# Design review: a nanobody against a bacterial NTF2 family protein

The starting design is a nanobody modelled with all three CDR loops against a largely acidic patch on a bacterial nuclear transport factor 2 (NTF2) family protein. All structures and binding effects described here are computed, with none measured.

Target sequence: MGGSYTMAFQDKTNELPSTIEAEQELRRINERWVAAVIGGDTATLDQLMADDCIFTYVLEGDDKTQFIRDIEAGDLKVDDLKRDNVEVRIYGSTGVLIALDTADWKYKGHYIKGHYRSMHVYSERDGIWQIVAIQSSPISMK

Starting design: QVQLVESGGGLVQAEGSLRLSCLVSGDGFDRYTLGWYRQAPGKQREFVARITTNGRLSYADSVRGRFTISKDNSKKTLYLQMGSLQPEDTAVYYCRLARRKVYWGQGTQVTVSS

The two are predicted to dock like this:
Amino acid sequence: MGGSYTMAFQDKTNELPSTIEAEQELRRINERWVAAVIGGDTATLDQLMADDCIFTYVLEGDDKTQFIRDIEAGDLKVDDLKRDNVEVRIYGSTGVLIALDTADWKYKGHYIKGHYRSMHVYSERDGIWQIVAIQSSPISMK
Amino acid sequence: QVQLVESGGGLVQAEGSLRLSCLVSGDGFDRYTLGWYRQAPGKQREFVARITTNGRLSYADSVRGRFTISKDNSKKTLYLQMGSLQPEDTAVYYCRLARRKVYWGQGTQVTVSS
Repeated sequence: MGGSYTMAFQDKTNELPSTIEAEQELRRINERWVAAVIGGDTATLDQLMADDCIFTYVLEGDDKTQFIRDIEAGDLKVDDLKRDNVEVRIYGSTGVLIALDTADWKYKGHYIKGHYRSMHVYSERDGIWQIVAIQSSPISMK
Repeated sequence: QVQLVESGGGLVQAEGSLRLSCLVSGDGFDRYTLGWYRQAPGKQREFVARITTNGRLSYADSVRGRFTISKDNSKKTLYLQMGSLQPEDTAVYYCRLARRKVYWGQGTQVTVSS
């Protein structure tokens, strides 16, 4: 907590330090998520992603449960994920991260290289931010 | 369609034990993250414990070491073993299943007398 904004806060405007803290937390979660995805660290992924998280990474894979299961089975492997142009926006207890991704990954034996516009949606529940939705759309890097 | 029925609540003296059960009807029990939540009078519903599809466990700090979550996939039943109960554990306890959709039980009352 920065603390430099302690004087005379307005009720709704007193969210500036908490908005800064929330943005920092989403960026920390994002960095941990990227590292955990590359490392296949499903214990960390379980912590960072809500139990009801929606994540359609392939046609048959559309939630956290299948995502973790595919990683543990070796059916999904992310060899590298470079995330650029990260933007974060806070809307109260909801946060949105968007980024430009370059990914090398493999699904059920099929090696895939691609560029994506990715969005993570976060929700703060009981004082804890978690990822509640992920979507990535293929893009042309021209 | 998924339905959840909690049981095992009741009145117990402080330092006592109870075991809650949540029977799940419908397919796919083994594909949900399962959890227990509780709501004391005048308070918001709070997390108690959860178990993931691959067996990872999480507990609220207030119950760690006293409560144990477990499940039996063949019986489609989620359990909460509650030990060293205190009056502050008095609440309605709800089971929760989560994947794309979230399902809640109707709750079972636990009352811990001092």

Numbering runs sequentially along each chain, without an antibody scheme. Binder arginines supply salt bridges: R50 to target D46 and D51, R56 to E72, R96 to D51, R99 to D63 and R100 to D62. Each step mutates the incumbent, the best design so far.

## The arginines and their neighbors

Step 1 changes R to P at position 31 and R to H at position 50. Binder R31 rests against the like-charged target R69, while R50 bridges target D46 and D51 near K64. The variant scores far below the incumbent and cannot be placed reliably. Mostly neutral histidine probably loses the bridges, and proline may distort CDR1.

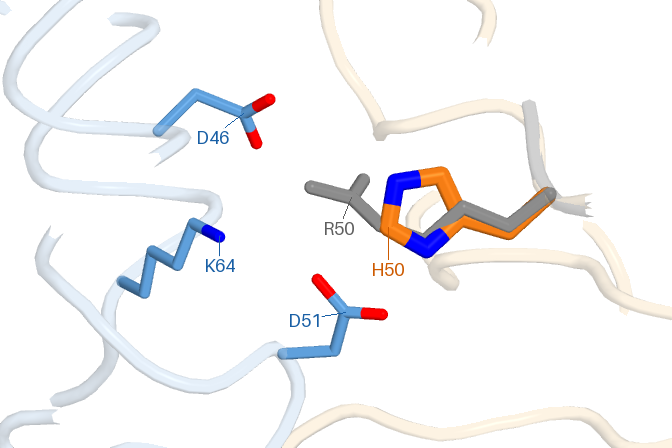
R to H at position 50, overlaid on the earlier pose, with the old side chain gray, the new orange, and target D46, D51 and K64 blue. Only one of the repeated predictions is pictured each time, with dashes for its possible hydrogen bonds; a bond that most other predictions lack is treated as absent in the text.

Step 2 makes R to K at position 99 and R to V at position 100. Binder R99 contacts target D63 and T65; R100 contacts target I54, D62 and D63. Predicted affinity is much lower, with no dependable placement. Valine cannot form a salt bridge, though the shorter lysine may also contribute.

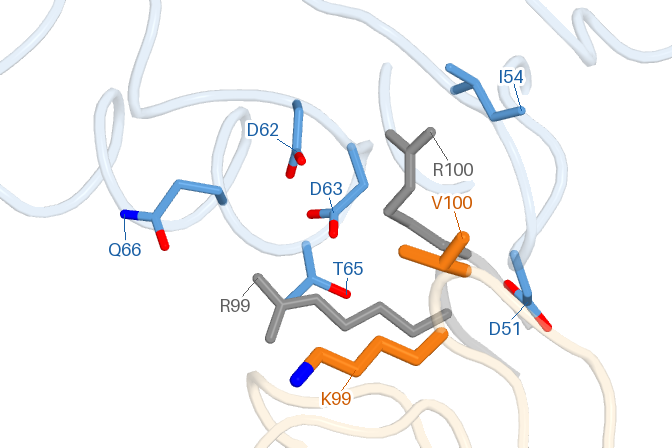
R to K at position 99 and R to V at position 100, overlaid near target D62, D63 and T65.

Step 3 combines R to H at position 50, the partner of target D46 and D51, with V to K at position 102, which touches target D52. The pair is predicted to be strongly deleterious, and its binding geometry is unresolved. A positive charge added elsewhere apparently cannot replace R50.

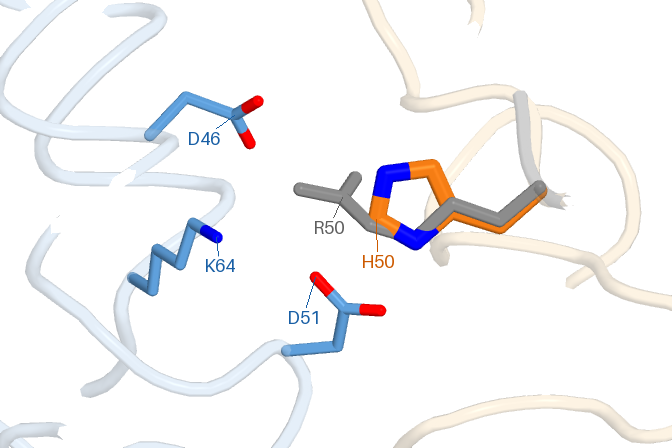
R to H at position 50, overlaid near target D46, D51 and K64.

Step 4 introduces N to I at position 54 and R to G at position 100. The old residues hydrogen-bond to target E72 and the D62 backbone, respectively. This design ranks far lower and finds no convincing orientation. Neither new side chain can make those bonds, a plausible cause.

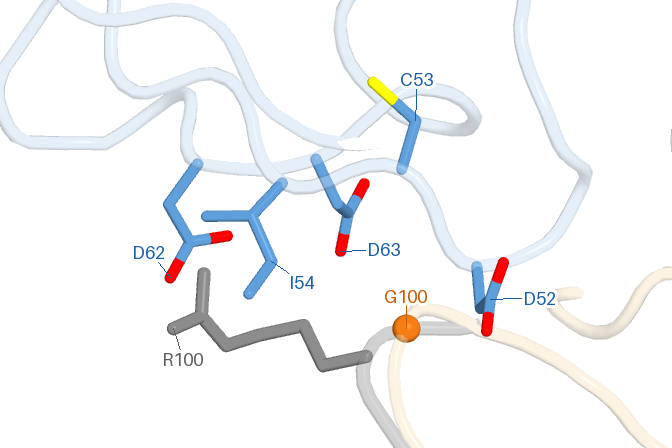
R to G at position 100, overlaid near target I54, D62 and D63.

Step 5 changes R to Q at position 56 and R to Y at position 99, replacing the partners of target E72 and D63. The mutations are expected to reduce affinity sharply. No reliable complex emerges, perhaps because neutral polar groups are poor substitutes for salt bridges.

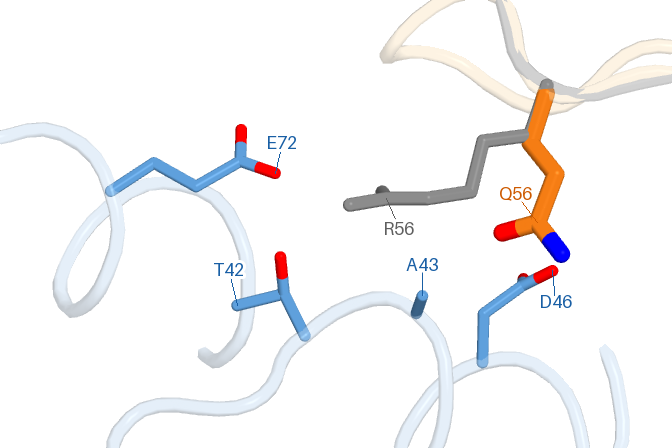
R to Q at position 56, overlaid near target T42, A43, D46 and E72.

Step 6 pairs N to R at position 54, which bonds to target E72, with R to L at position 99, which bridges to target D63. It scores far below the incumbent, with an uncertain pose. Net charge is unchanged, suggesting that the location of each charge matters.

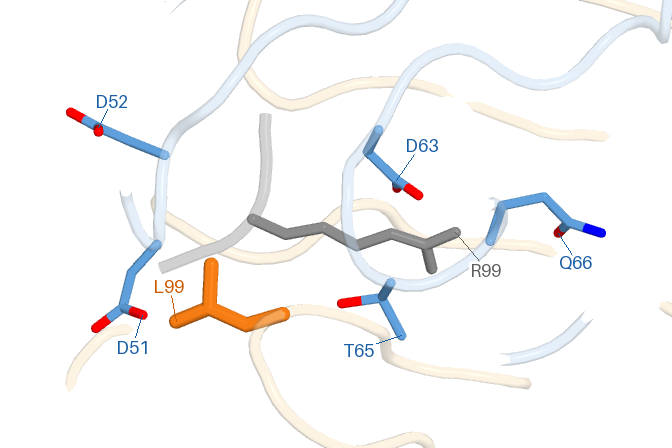
R to L at position 99, near target D63, T65 and Q66.

Step 7 makes R to V at position 31, beside target R69, and A to L at position 98, against target D51. Predicted affinity is far lower, and the placement is unclear. Leucine may crowd the aspartate, or branched valine may disturb CDR1.

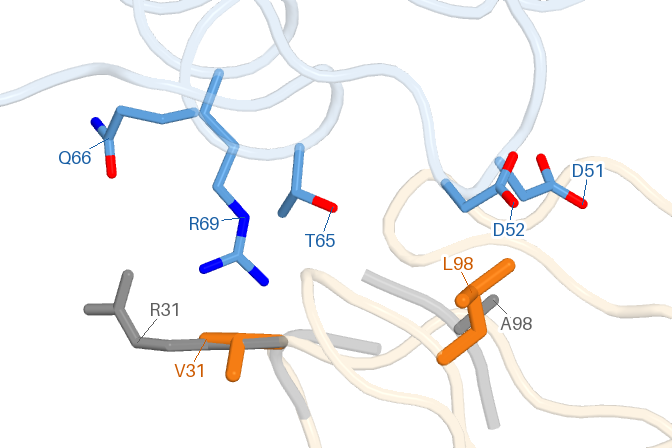
R to V at position 31 and A to L at position 98, near target D51, T65 and R69.

Step 8 changes R to Y at position 50 and R to I at position 100, which between them bridge target D46, D51 and D62. The variant ranks much lower and lacks a trustworthy pose, probably because two acidic sites lose positive partners together.

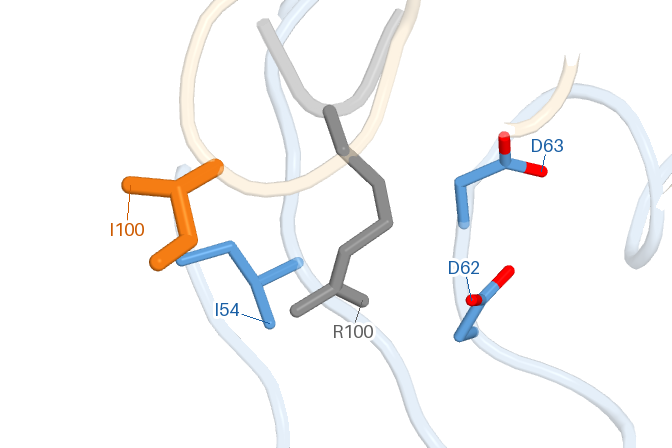
R to I at position 100, near target I54, D62 and D63.

## Around the target's acidic loops

Step 9 introduces T to V at position 33 and V to F at position 102, which touch target D51 and D52, respectively. The pair is expected to enhance affinity greatly and is carried forward. Binder V33 keeps the D51 contact, and F102 lies against both aspartates. Binder R31 gains a backbone hydrogen bond with target T65, while R56 and R100 lose some packing. The aromatic ring may cover this loop better, but either mutation could be responsible.

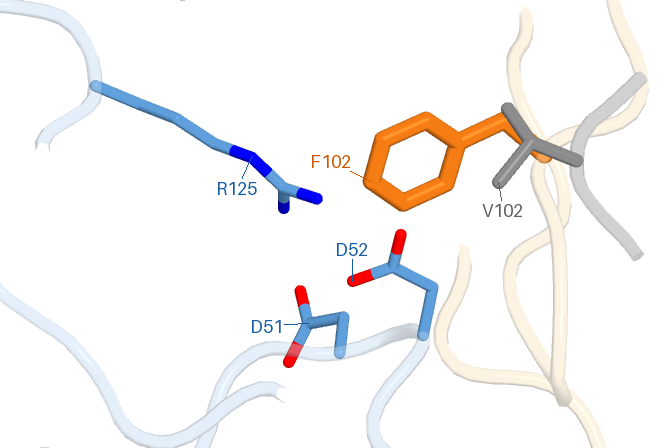
V to F at position 102, near target D51, D52 and R125.

Step 10 makes D to K at position 30 and R to N at position 100. In the new incumbent, these positions form salt bridges with target R69 and D62. The result scores far below it and cannot be positioned with confidence. Lysine probably repels R69, while asparagine lacks arginine's charge and reach.

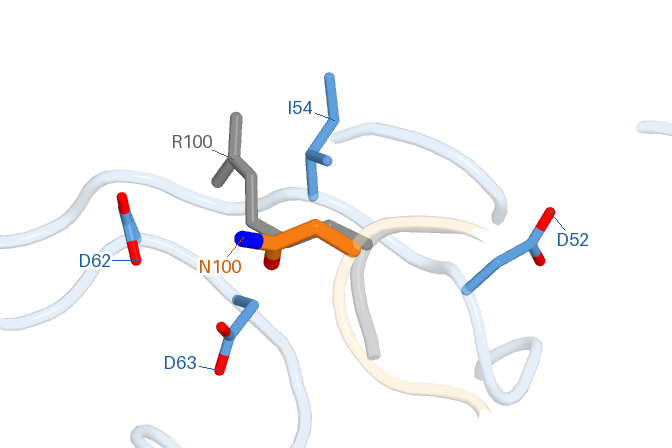
R to N at position 100, overlaid near target I54, D62 and D63.

## CDR2 near target E72, and CDR3

Step 11 changes T to S at position 52, which grazes target D46, and N to S at position 54, which lies against and hydrogen-bonds to target E72. Predicted affinity is higher, and this becomes the incumbent. The serines preserve the glancing contact and the hydrogen bond. No added contact explains the gain.

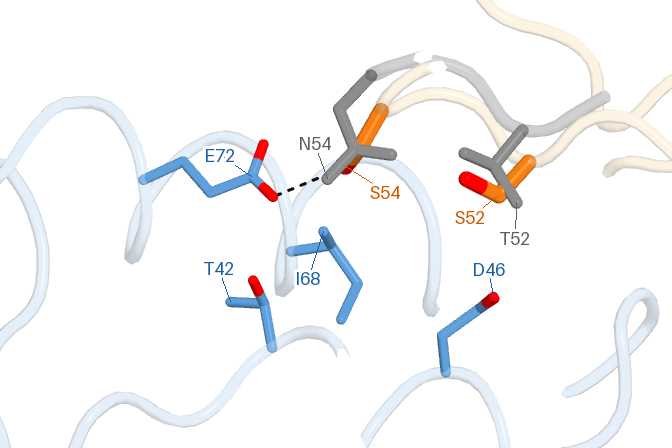
T to S at position 52 and N to S at position 54, near target D46 and E72.

Step 12 combines S to A at position 52, marginally touching target D46, with F to M at position 102, covering target D51 and D52. It ranks lower. Alanine still grazes D46, but methionine reaches only D52. Binder S54 and R56 lose their bonds to target E72, and R56 its bond to target T42. Losses at either site could explain the decline.

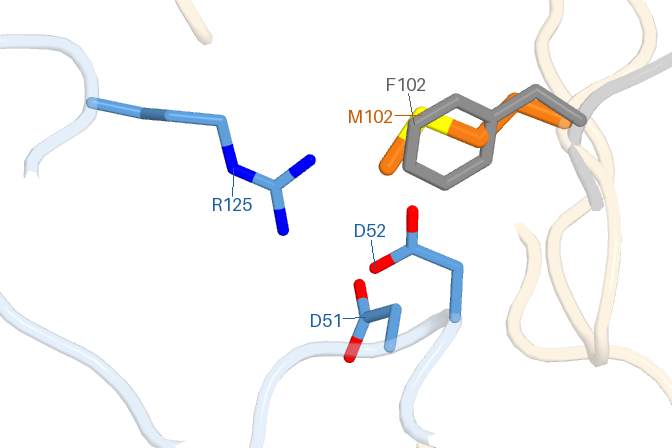
F to M at position 102, near target D51, D52 and R125.

Step 13 makes R to S at position 56 and R to A at position 99. The former contacts target T42, A43 and E72, the latter D63 and T65. The change is predicted to be strongly deleterious. Neither small residue holds a contact, and the nanobody shifts, with its R31 now bridging to target D63. That bridge apparently cannot offset the losses.

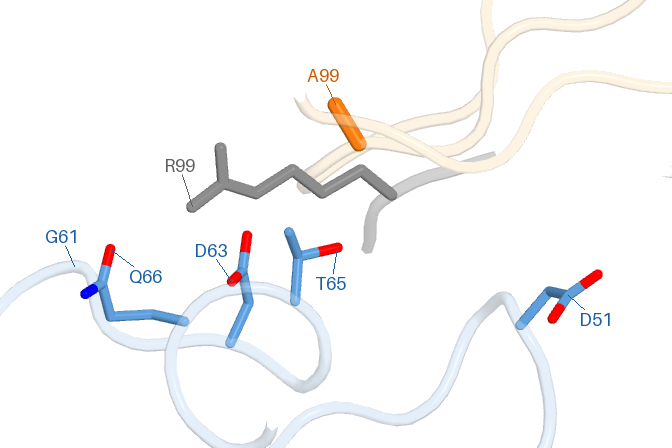
R to A at position 99, near target D63, T65 and Q66.

## The target helix around T65 and its surroundings

Step 14 changes R to G at position 31 and S to L at position 54. Binder R31 hydrogen-bonds to target T65 and Q66 beside R69, and S54 bonds to target E72. The pair is predicted to be neutral, so the incumbent stays. Glycine retains the backbone bond with T65, leucine meets target I68 and E72, and binder R56 loses its salt bridge. New packing and reduced repulsion may balance the lost polar bonds.

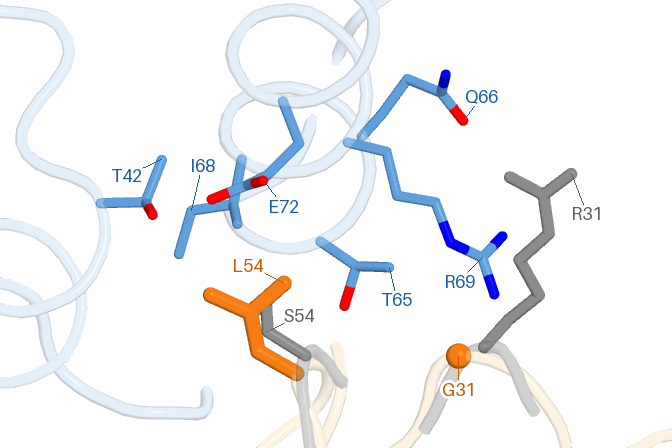
R to G at position 31 and S to L at position 54, near target T65, I68, R69 and E72.

Step 15 pairs R to K at position 31, contacting target T65, Q66 and R69, with F to V at position 102, contacting target D51 and D52. It scores below the incumbent. Lysine keeps only the backbone bond with T65, and valine only the D52 contact. As in step 12, losing the ring may matter, though lysine could share the cost.

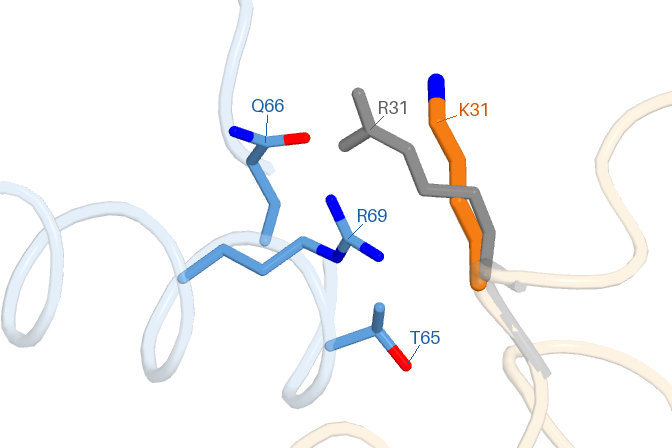
R to K at position 31, near target T65, Q66 and R69.

Step 16 introduces G to N at position 28, which has no lasting target contact, and R to S at position 31, beside target T65, Q66 and R69. The mutations are predicted to be beneficial, and both are kept. Asparagine makes no persistent contact, while serine retains the backbone bond with T65. Removing a positive charge beside R69 may help, although binder R99 now approaches that residue and F102 leaves target D51. The contacts alone do not settle the cause.

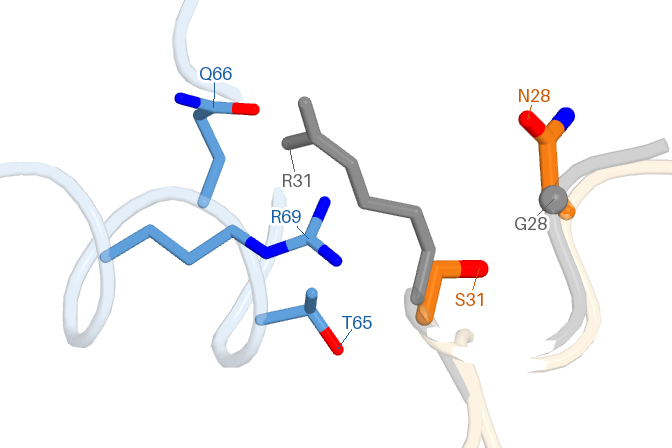
G to N at position 28 and R to S at position 31, with target T65, Q66 and R69.

Step 17 makes T to A at position 53, against target T65, and R to K at position 56, which touches target A43 and bridges to E72. Predicted affinity is lower. Alanine keeps its contact and adds a backbone hydrogen bond with target R69; lysine keeps the bridge but loses A43. Arginine's broader tip may therefore matter beyond its charge, though the loss of threonine could also count.

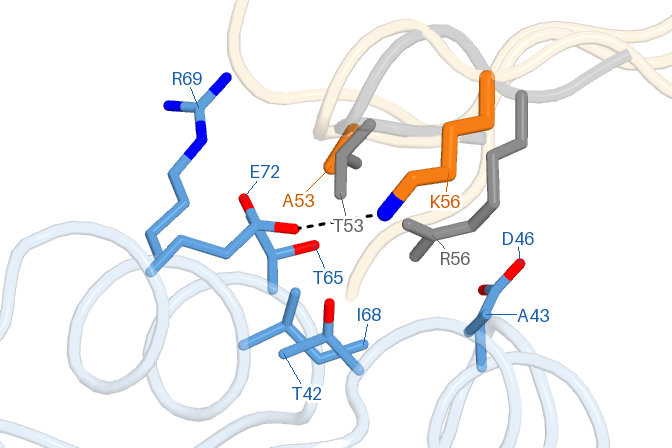
T to A at position 53 and R to K at position 56, near target A43, T65, R69 and E72.

Step 18 changes V to I at position 33, against target D51, and R to P at position 100, which engages target I54, D62 and D63. The design ranks far lower, without a reliable placement. Proline cannot make arginine's polar bonds and may bend CDR3.

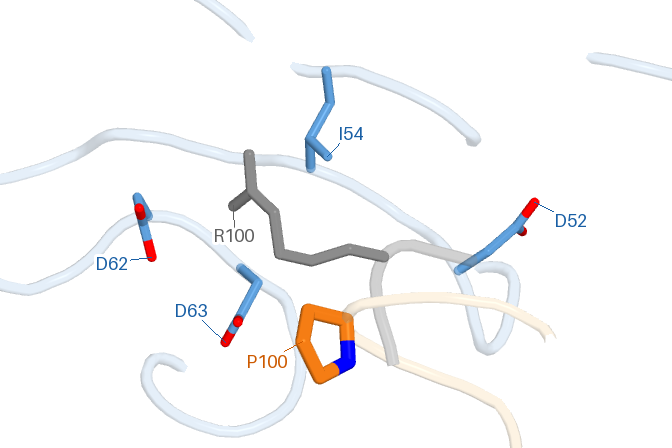
R to P at position 100, overlaid near target I54, D62 and D63.

## The whole interface

The best design comes from step 16 and ranks far higher than the start, with a confidently predicted interface. It carries N28, S31, V33, S52, S54 and F102.

Final design: QVQLVESGGGLVQAEGSLRLSCLVSGDNFDSYVLGWYRQAPGKQREFVARISTSGRLSYADSVRGRFTISKDNSKKTLYLQMGSLQPEDTAVYYCRLARRKFYWGQGTQVTVSS

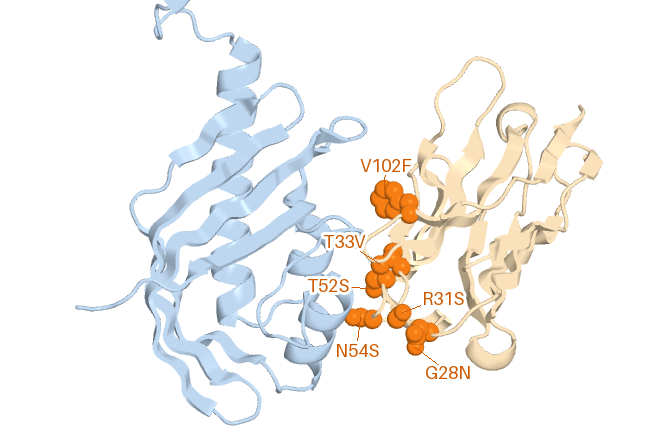
The final complex, with the target pale blue, the binder pale orange and side chains that differ from the start as orange spheres.

The predictions favor arginines placed against this target's acids: binder R50 at D46 and D51, R56 at E72, R99 at D63 and R100 at D62. Every variant replacing one ranks lower, even with lysine. Binder R96 also bridges to target D51 but is untested, and binder D30 pairs with target R69.

Around that core, the predictions favor binder V33 and a small A98 against target D51, and an aromatic F102 against target D52 and R125. Small polar residues suit binder positions 31, 52 and 54, preserving hydrogen bonds with target T65 and E72. The modelling argues against removing the bridging arginines, relocating their charge, reversing the charge at position 30 or putting proline at 31 or 100. Because every step changes two residues, each preference for a single position remains an inference.